# Mutations in a minibinder against a Leptospiraceae dUTPase

The target was deoxyuridine 5'-triphosphate nucleotidohydrolase (dUTPase) from Leptospiraceae.

Target sequence: MKIFVQKLRPNAELPLLQTKQAAGYDIHACLDSKLVLEPGNVGLVPTGLSFAIPQEFHFEIRPRSGFSTKNRILIPNSPGTIDSDYRGELMIPLLNLGDSSFIIEHGMRIAQLLIRKTWYADWELVSEFADRTERGANGFGSTGH

Starting binder sequence: SDERYERNARAAVEYHSERWTVDEAREMLDLARARPGNSARFLRVLERLLEATEEFERERRRR

Folding the sequences together gives this model.
């Protein structure tokens, strides 16, 4: 699958697949100088990248659990959805929940990106269902009234 | 400051509690506990996250 990407700055790094079978791509900080993130603060970390995501897909931004637990960093809005029509710079908010300053440097792998298929429905209103299933109305199903 | 820390930690916990699974929250806490040097303050935030995800999942299951 082809997804067009722009480097907004020449030192931006493209998403990097963690392993050949991994579902997520590493996302790197793109910084001209280090960013110091004090305890309790949220910092927006630029990636230097923008994307033209095909309409049938969206991006999901998630933490890298090793990075997060080692450095006491959360992404306060994770999982974050990047809709297919977003053309701005991908920015990653990081929250420092440690007791000391955290230094973010260019090229640090600060998040992961998952490519998700987006399914769209044509909703058809009905008064009742024509079929009967073993589950029936015996749970919270997507087909119940 | 302590107020900013708590405000932002609370906001992150609230945001995550409806969007993370209990298993994801538990895994994060377990990994953090296994690493040397993590503070009680940080671990308590992850404990609050796990508790909040468990409460949200319990509420969802009642439907």
């Amino acid at each position: 699958m082809k997804i067009f990407v722009q480097k907004l700055r020449p030192n931006a790094e493209l998403p990097l697949l963690q392993t050949k079978q991994a579902a997520g791509y590493d996302i790197h900080a793109c910084l001209d100088s280090k960013l110091v993130l004090e305890p309790g603060n949220v910092g927006l970390v630029p990636t230097g990248l923008s994307f033209a995501i095909p309409q049938e897909f969206h991006f999901e931004i998630r933490p890298r659990s090793g990075f997060s637990t080692k450095n006491r960093i959360l992404i306060p809005n994770s999982p974050g959805t990047i809709d297919s029509d977003y053309r701005g710079e991908l920015m990653i908010p990081l929250l420092n929940l440690g007791d000391s300053s955290f230094i973010i440097e260019h090229g640090m792998r600060i998040a992961q990106l998952l490519i998700r298929k987006t399914w769209y429905a044509d909703w058809e209103l009905v008064s009742e269902f024509a079929d009967r299933t073993e589950r029936g109305a015996n749970g919270f199903g997507s087909t119940g009234h | 400051s302590d107020e900013r820390y708590e405000r932002n930690a609370r906001a992150a916990v609230e945001y995550h509690s409806e969007r993370w699974t209990v298993d994801e929250a538990r895994e994060m806490l377990d990994l953090a506990r296994a690493r040397p040097g993590n503070s009680a303050r940080f671990l308590r935030v992850l404990e609050r996250l796990l508790e909040a995800t468990e409460e949200f999942e319990r509420e969802r299951r009642r439907r």

All structures and binding outcomes described here were computed, not measured.

Trial 1. Mutating binder Tyr15 to Lys and Met28 to Gln greatly reduced predicted binding. Tyr15, in helix 1, had lain against target Asn77 and Ser78 and hydrogen-bonded to the Asn77 backbone, while Met28, in helix 2, had covered target Ser65, Ser68 and Thr69. The variant could not be placed reliably. Flexible polar side chains probably replaced this packing poorly, although the two effects could not be separated.

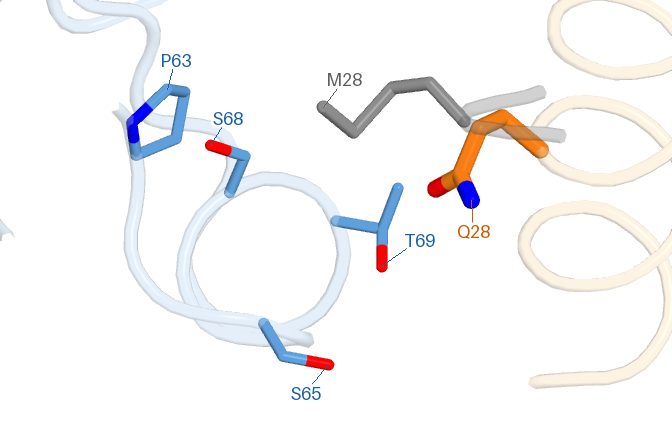
Met28 to Gln near target Pro63, Ser65, Ser68 and Thr69, with the old side chain gray, the new one orange and target residues blue. Each close-up shows one of several predicted models, with close polar atoms joined by dashes; the discussion ignores those that don't recur across predictions.

Trial 2. Ser39 to Pro, in the binder loop before helix 3, improved predicted binding. Serine had only grazed target Asp99, whereas proline rested against both Arg72 and Asp99. Its ring may have supplied packing surface while stiffening the loop. This variant became the parent sequence.

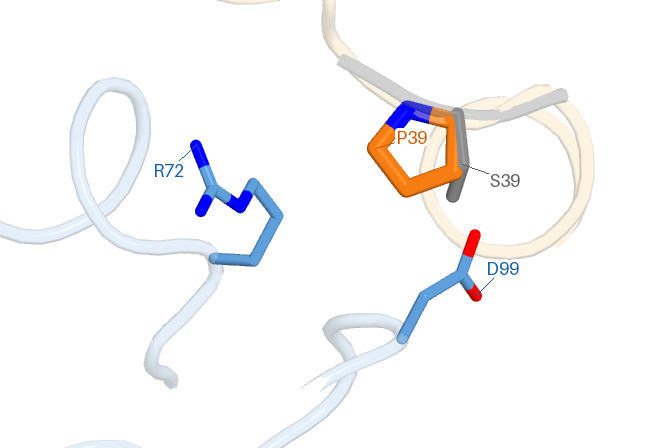
Ser39 to Pro beside target Arg72 and Asp99.

Trial 3. Glu57 to Asp with Arg60 to Gln left predicted binding unchanged, and neither was kept. These binder helix 3 positions made no persistent contact with the target before or after mutation.

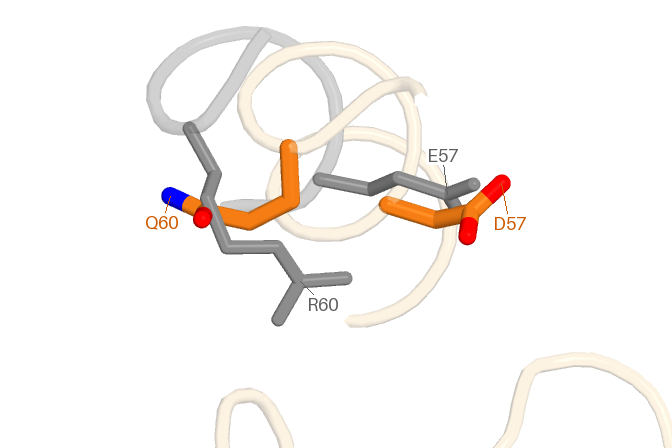
Glu57 to Asp and Arg60 to Gln, with no target residue near enough to draw.

Trial 4. A binder carrying Arg60 to Gln and Arg62 to Ala scored about level with the parent sequence. Position 60 remained out of contact, and Ala62, near the end of helix 3, merely brushed target Thr143, apparently too lightly to matter.

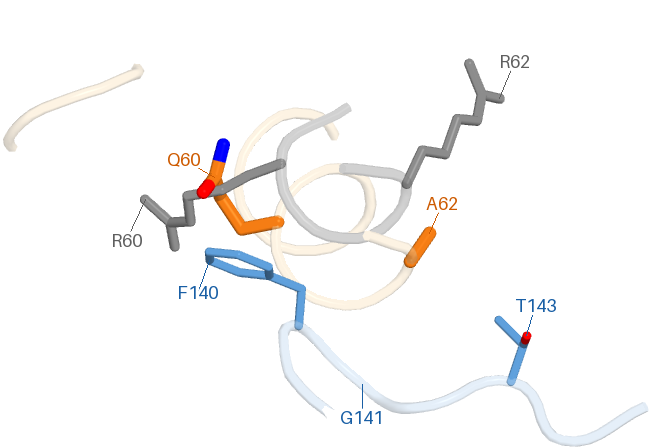
Binder Arg60 to Gln and Arg62 to Ala, with target Phe140, Gly141 and Thr143.

Trial 5. Ala12 to Gly and Phe42 to Met together caused a large predicted loss. Binder Ala12, in helix 1, had touched target Pro76, and Phe42, in helix 3, had sat against target Thr69, Arg72 and Leu97. No dependable binding arrangement emerged. Glycine may have loosened the helix, or methionine may have failed to replace the flat aromatic surface.

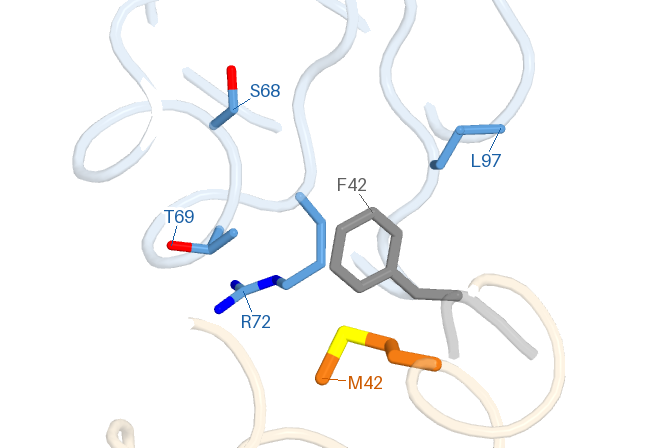
Phe42 to Met, overlaid on the parent pose, with target Ser68, Thr69, Arg72 and Leu97.

Trial 6. On its own, Arg60 to Gln made no appreciable difference to predicted binding. As in trials 3 and 4, neither side chain at this binder position engaged the target steadily, and arginine was retained.

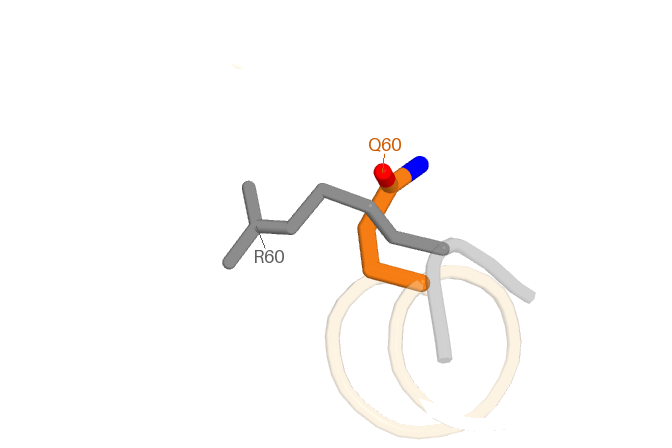
Arg60 to Gln, with no target residue within drawing range.

Trial 7. With Tyr15 to Pro and Leu31 to Val, the modelled interaction became much weaker. Binder Tyr15 had contacted target Asn77 and Ser78, and Leu31, in helix 2, had reached target Thr69. The variant's position on the target was uncertain. Proline probably disrupted helix 1 besides removing the aromatic ring, but the shorter valine could also have contributed.

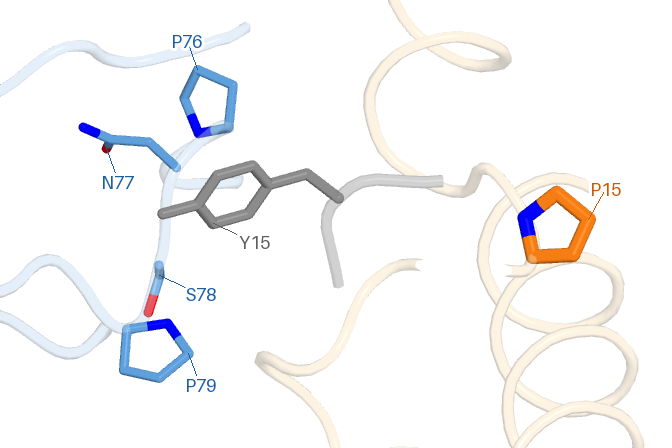
Tyr15 to Pro, overlaid on the parent pose, with target Pro76, Asn77, Ser78 and Pro79.

Trial 8. The binder loop mutations Arg35 to His and Pro39 to Lys scored far below the parent sequence. Histidine still touched target Thr69 and Lys70 but lacked arginine's hydrogen bond to Thr69. Lysine preserved contact with target Asp99 and lost that with Arg72, possibly through charge repulsion or a looser loop. Binder Trp20 also lost its hydrogen bond to the target Ser78 backbone, suggesting a wider shift.

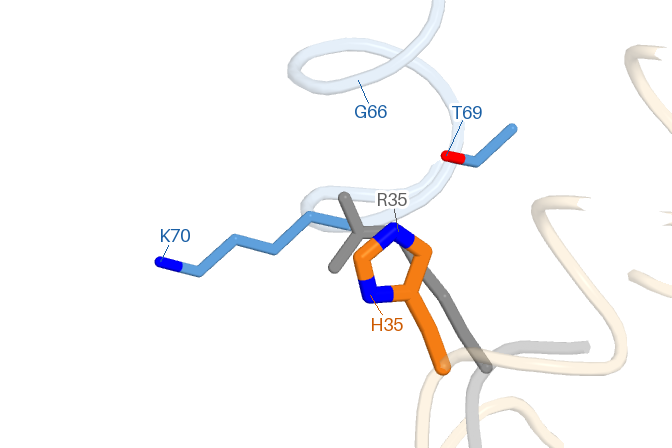
Arg35 to His near target Gly66, Thr69 and Lys70.

Trial 9. Predicted binding was reduced by Met28 to Leu in binder helix 2. Leucine maintained contact with target Ser65 and Thr69 but not Ser68. Both side chains are hydrophobic, so the longer, unbranched methionine probably fitted this target helix better.

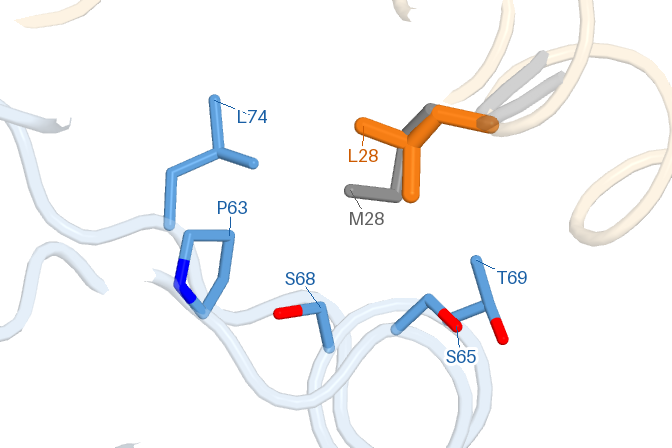
Met28 to Leu with target Pro63, Ser65, Ser68, Thr69 and Leu74.

Trial 10. Arg4 to Gln and His16 to Ile, both in binder helix 1, produced a predicted gain. Gln4 kept a hydrogen bond to target Asn41 without arginine's packing against Gly40 and Asn41. Ile16 gave up histidine's hydrogen bond to the target Ile75 backbone but stayed against Pro76, whose nonpolar ring may suit an aliphatic partner. Binder Trp20 gained a hydrogen bond to target Ser78. Both mutations joined Pro39 in the parent sequence.

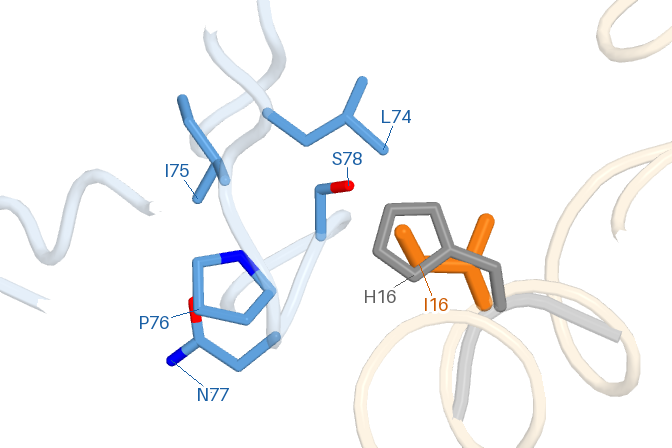
His16 to Ile beside target Leu74, Ile75, Pro76, Asn77 and Ser78.

Trial 11. Combining Leu31 to His with Ala32 to Leu sharply reduced predicted binding. Both original residues in binder helix 2 had packed against target Thr69, and the variant yielded no reliable complex. A polar ring at 31, extra bulk at 32, or both may have prevented that close approach.

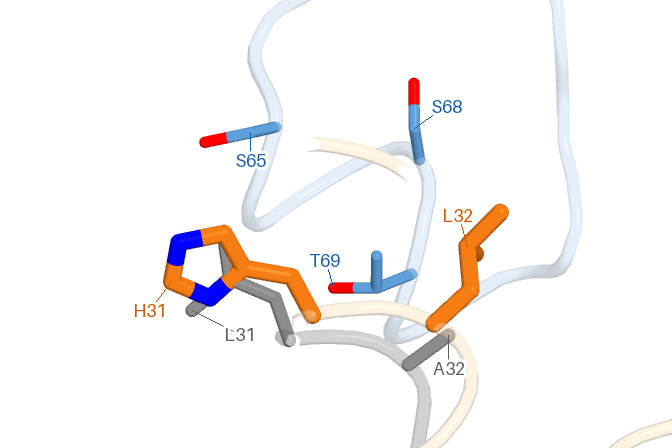
Leu31 to His and Ala32 to Leu, overlaid on the parent pose, with target Ser65, Ser68 and Thr69.

Trial 12. Val45 to Leu, in binder helix 3, weakened the modelled interaction. Leucine still met target Leu97, but neighbouring binder Leu46 lost contact with target Leu74, as though the larger side chain had displaced the helix. A new salt bridge from binder Arg41 to target Asp99 evidently did not compensate.

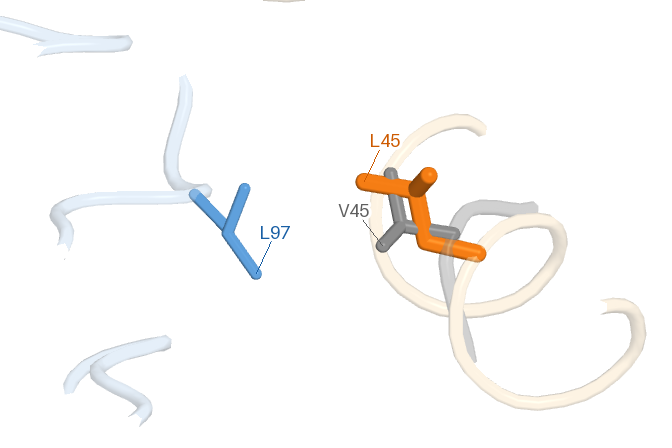
Val45 to Leu next to target Leu97.

Trial 13. A large predicted loss followed mutation of binder Phe42 to Trp. Tryptophan retained target Arg72 and Leu97 as partners but exchanged Thr69 for Leu74. Binder Asn38 lost its hydrogen bond to the target Thr69 backbone, and binder Leu46 no longer met target Leu74. The bigger ring appeared to crowd out its neighbours.

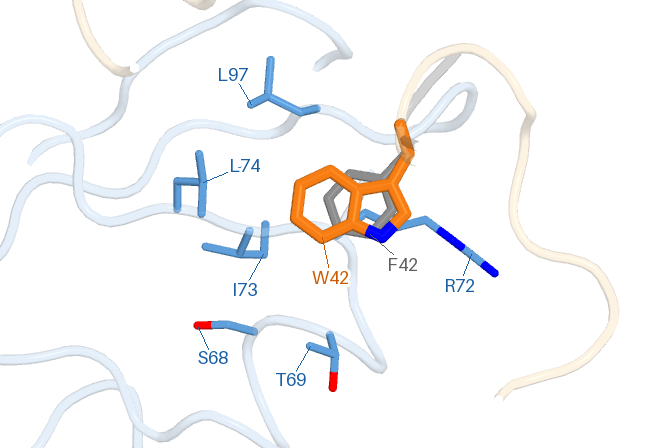
Phe42 to Trp among target Ser68, Thr69, Arg72, Ile73, Leu74 and Leu97.

Trial 14. Ile16 to Leu with Trp20 to Ser scored far below the parent sequence. Binder Leu16 kept contact with target Pro76 and added Ser78. Trp20, in the loop after helix 1, had packed against target Pro63 and hydrogen-bonded to Ser78, whereas serine made no lasting contact. Binder Met28 also parted from target Ser65 and Ser68, and binder Leu46 from target Leu74. Removing the indole could explain this broad disruption, but it was not tested alone.

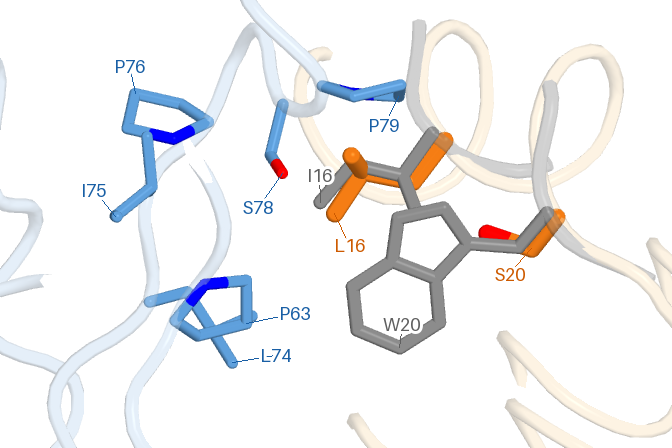
Ile16 to Leu and Trp20 to Ser with target Pro63, Leu74, Ile75, Pro76, Ser78 and Pro79.

Trial 15. Reverting binder Gln4 to Arg left predicted binding essentially unchanged. Packing against target Gly40 replaced the hydrogen bond to Asn41. Because this variant still carried Ile16, the predicted gain in trial 10 most likely came from His16 to Ile. The parent sequence kept Gln4.

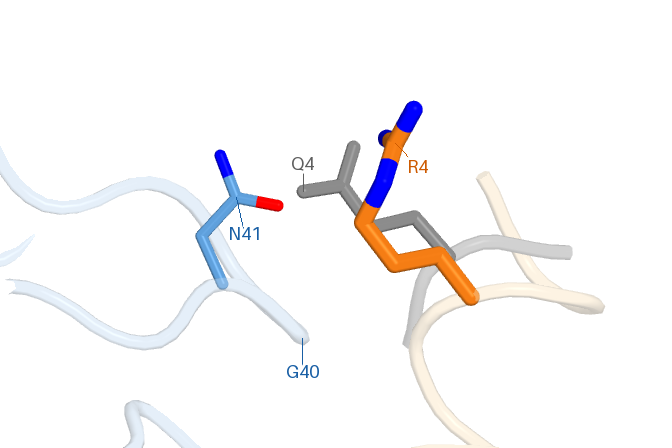
Gln4 to Arg beside target Gly40 and Asn41.

Trial 16. Binder Phe42 to Leu made the modelled interaction much weaker. Leucine reached target Arg72 and Leu97 but not Thr69. The loss came despite a new hydrogen bond from the binder Gly37 backbone to target Arg72 and a salt bridge from binder Arg41 to target Asp99. Together with trial 13, this suggested a site closely matched to phenylalanine's size and shape.

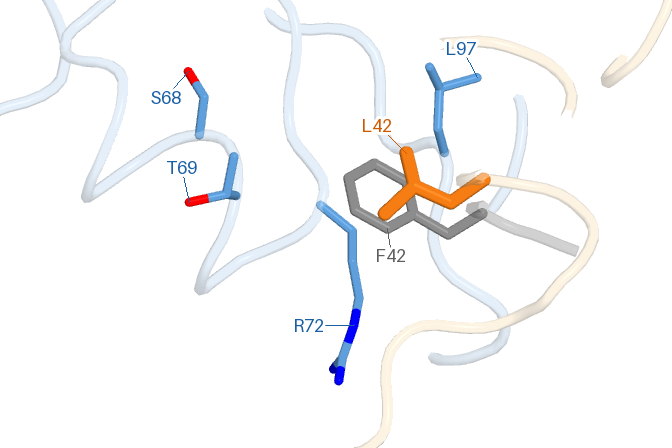
Phe42 to Leu near target Ser68, Thr69, Arg72 and Leu97.

Trial 17. Gln4 to Thr gave neither a clear predicted gain nor a loss, and was not adopted. Threonine lacked the hydrogen bond to target Asn41 and only skimmed Gly40 and Asn41, while binder Asn8 picked up contact with target Val42. The hydrogen bond at position 4 therefore seemed dispensable.

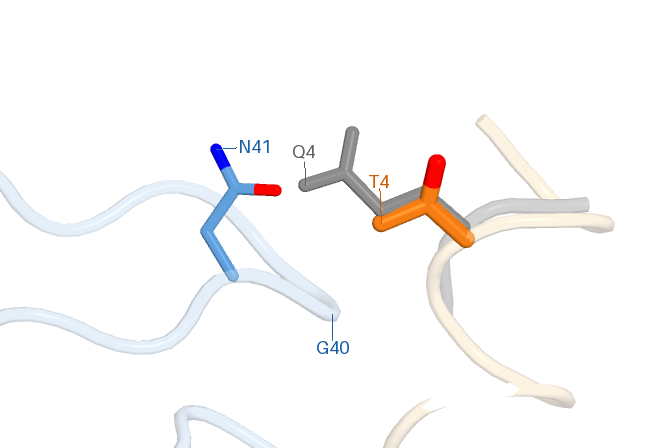
Gln4 to Thr beside target Gly40 and Asn41.

Trial 18. Ala12 to Ile with Ile16 to Leu reduced predicted binding. Binder Ile12 touched target Leu74 and Leu95 as well as Pro76, but binder Leu16 made only glancing contacts around Pro76. Binder Tyr15 gained contact with target Pro76 and binder Arg41 paired with target Asp99, while binder Leu46 lost target Leu74. Added bulk at 12 may have held other side chains away, although neither mutation was isolated.

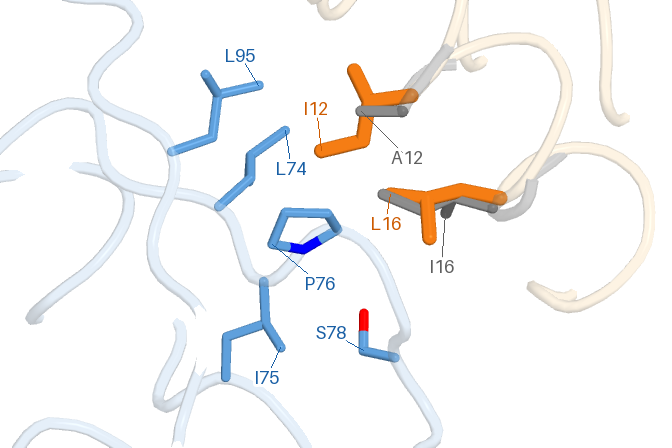
Ala12 to Ile and Ile16 to Leu with target Leu74, Ile75, Pro76, Ser78 and Leu95.

Trial 19. Tyr5 to Ala, in binder helix 1, scored below the parent sequence. Alanine still touched target Gly40 but lost both the packing against Leu97 and the hydrogen bond to its backbone. Binder Gln4 lost its bond to target Asn41, and binder Asn8 shifted from target Leu95 to Val42. The tyrosine ring and hydroxyl probably helped seat this end of the helix.

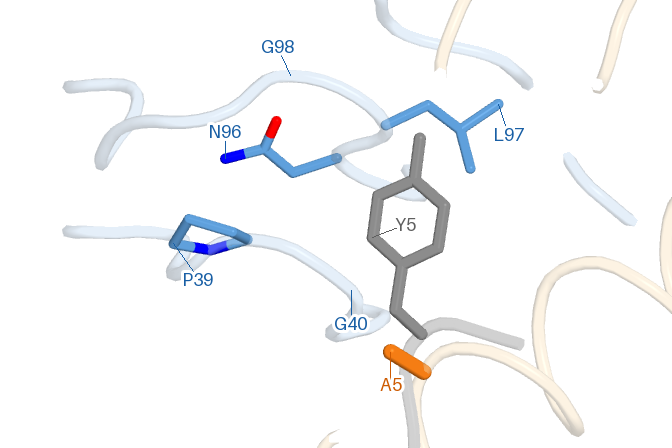
Tyr5 to Ala near target Pro39, Gly40, Asn96, Leu97 and Gly98.

The best design was that of trial 10, carrying Arg4 to Gln, His16 to Ile and Ser39 to Pro. Its predicted binding was greatly improved over the start, and its interface was modelled with confidence.

Final binder sequence: SDEQYERNARAAVEYISERWTVDEAREMLDLARARPGNPARFLRVLERLLEATEEFERERRRR

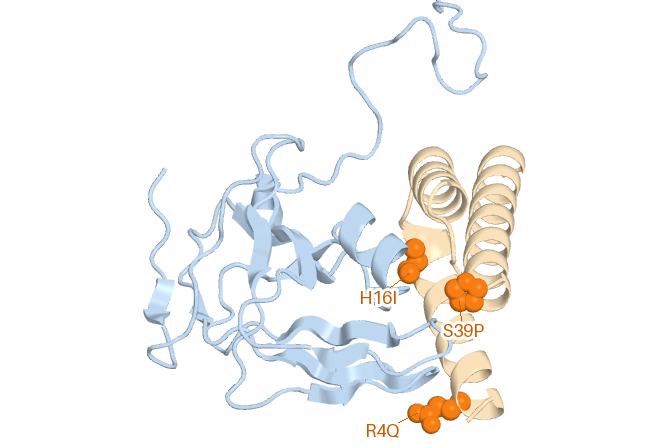
The final complex, with the target pale blue, the binder pale orange and side chains that differ from the start as orange spheres.

Overall, the predictions favored closely fitted side chains along target Ser65 to Pro79 and around target Leu97. Single mutations supported phenylalanine at binder position 42, spanning target Thr69, Arg72 and Leu97; flexible methionine at 28 against the target helix; proline at 39 against target Arg72 and Asp99; and tyrosine at 5 and compact valine at 45 against target Leu97. Isoleucine was preferred to histidine at 16, beside target Pro76. Paired mutations gave less certain support for the binder's aromatic Tyr15 and Trp20, small Ala12 and Ala32, nonpolar Leu31 and hydrogen-bonding Arg35. Binder positions 4, 57, 60 and 62 tolerated the substitutions tried.

The predictions disfavored removing interface aromatics, making residue 42 larger or smaller, and adding bulk at snug positions. Every variant that lost the contact between binder Leu46 and target Leu74 scored lower, and a new salt bridge to target Asp99 never made up for disturbed packing.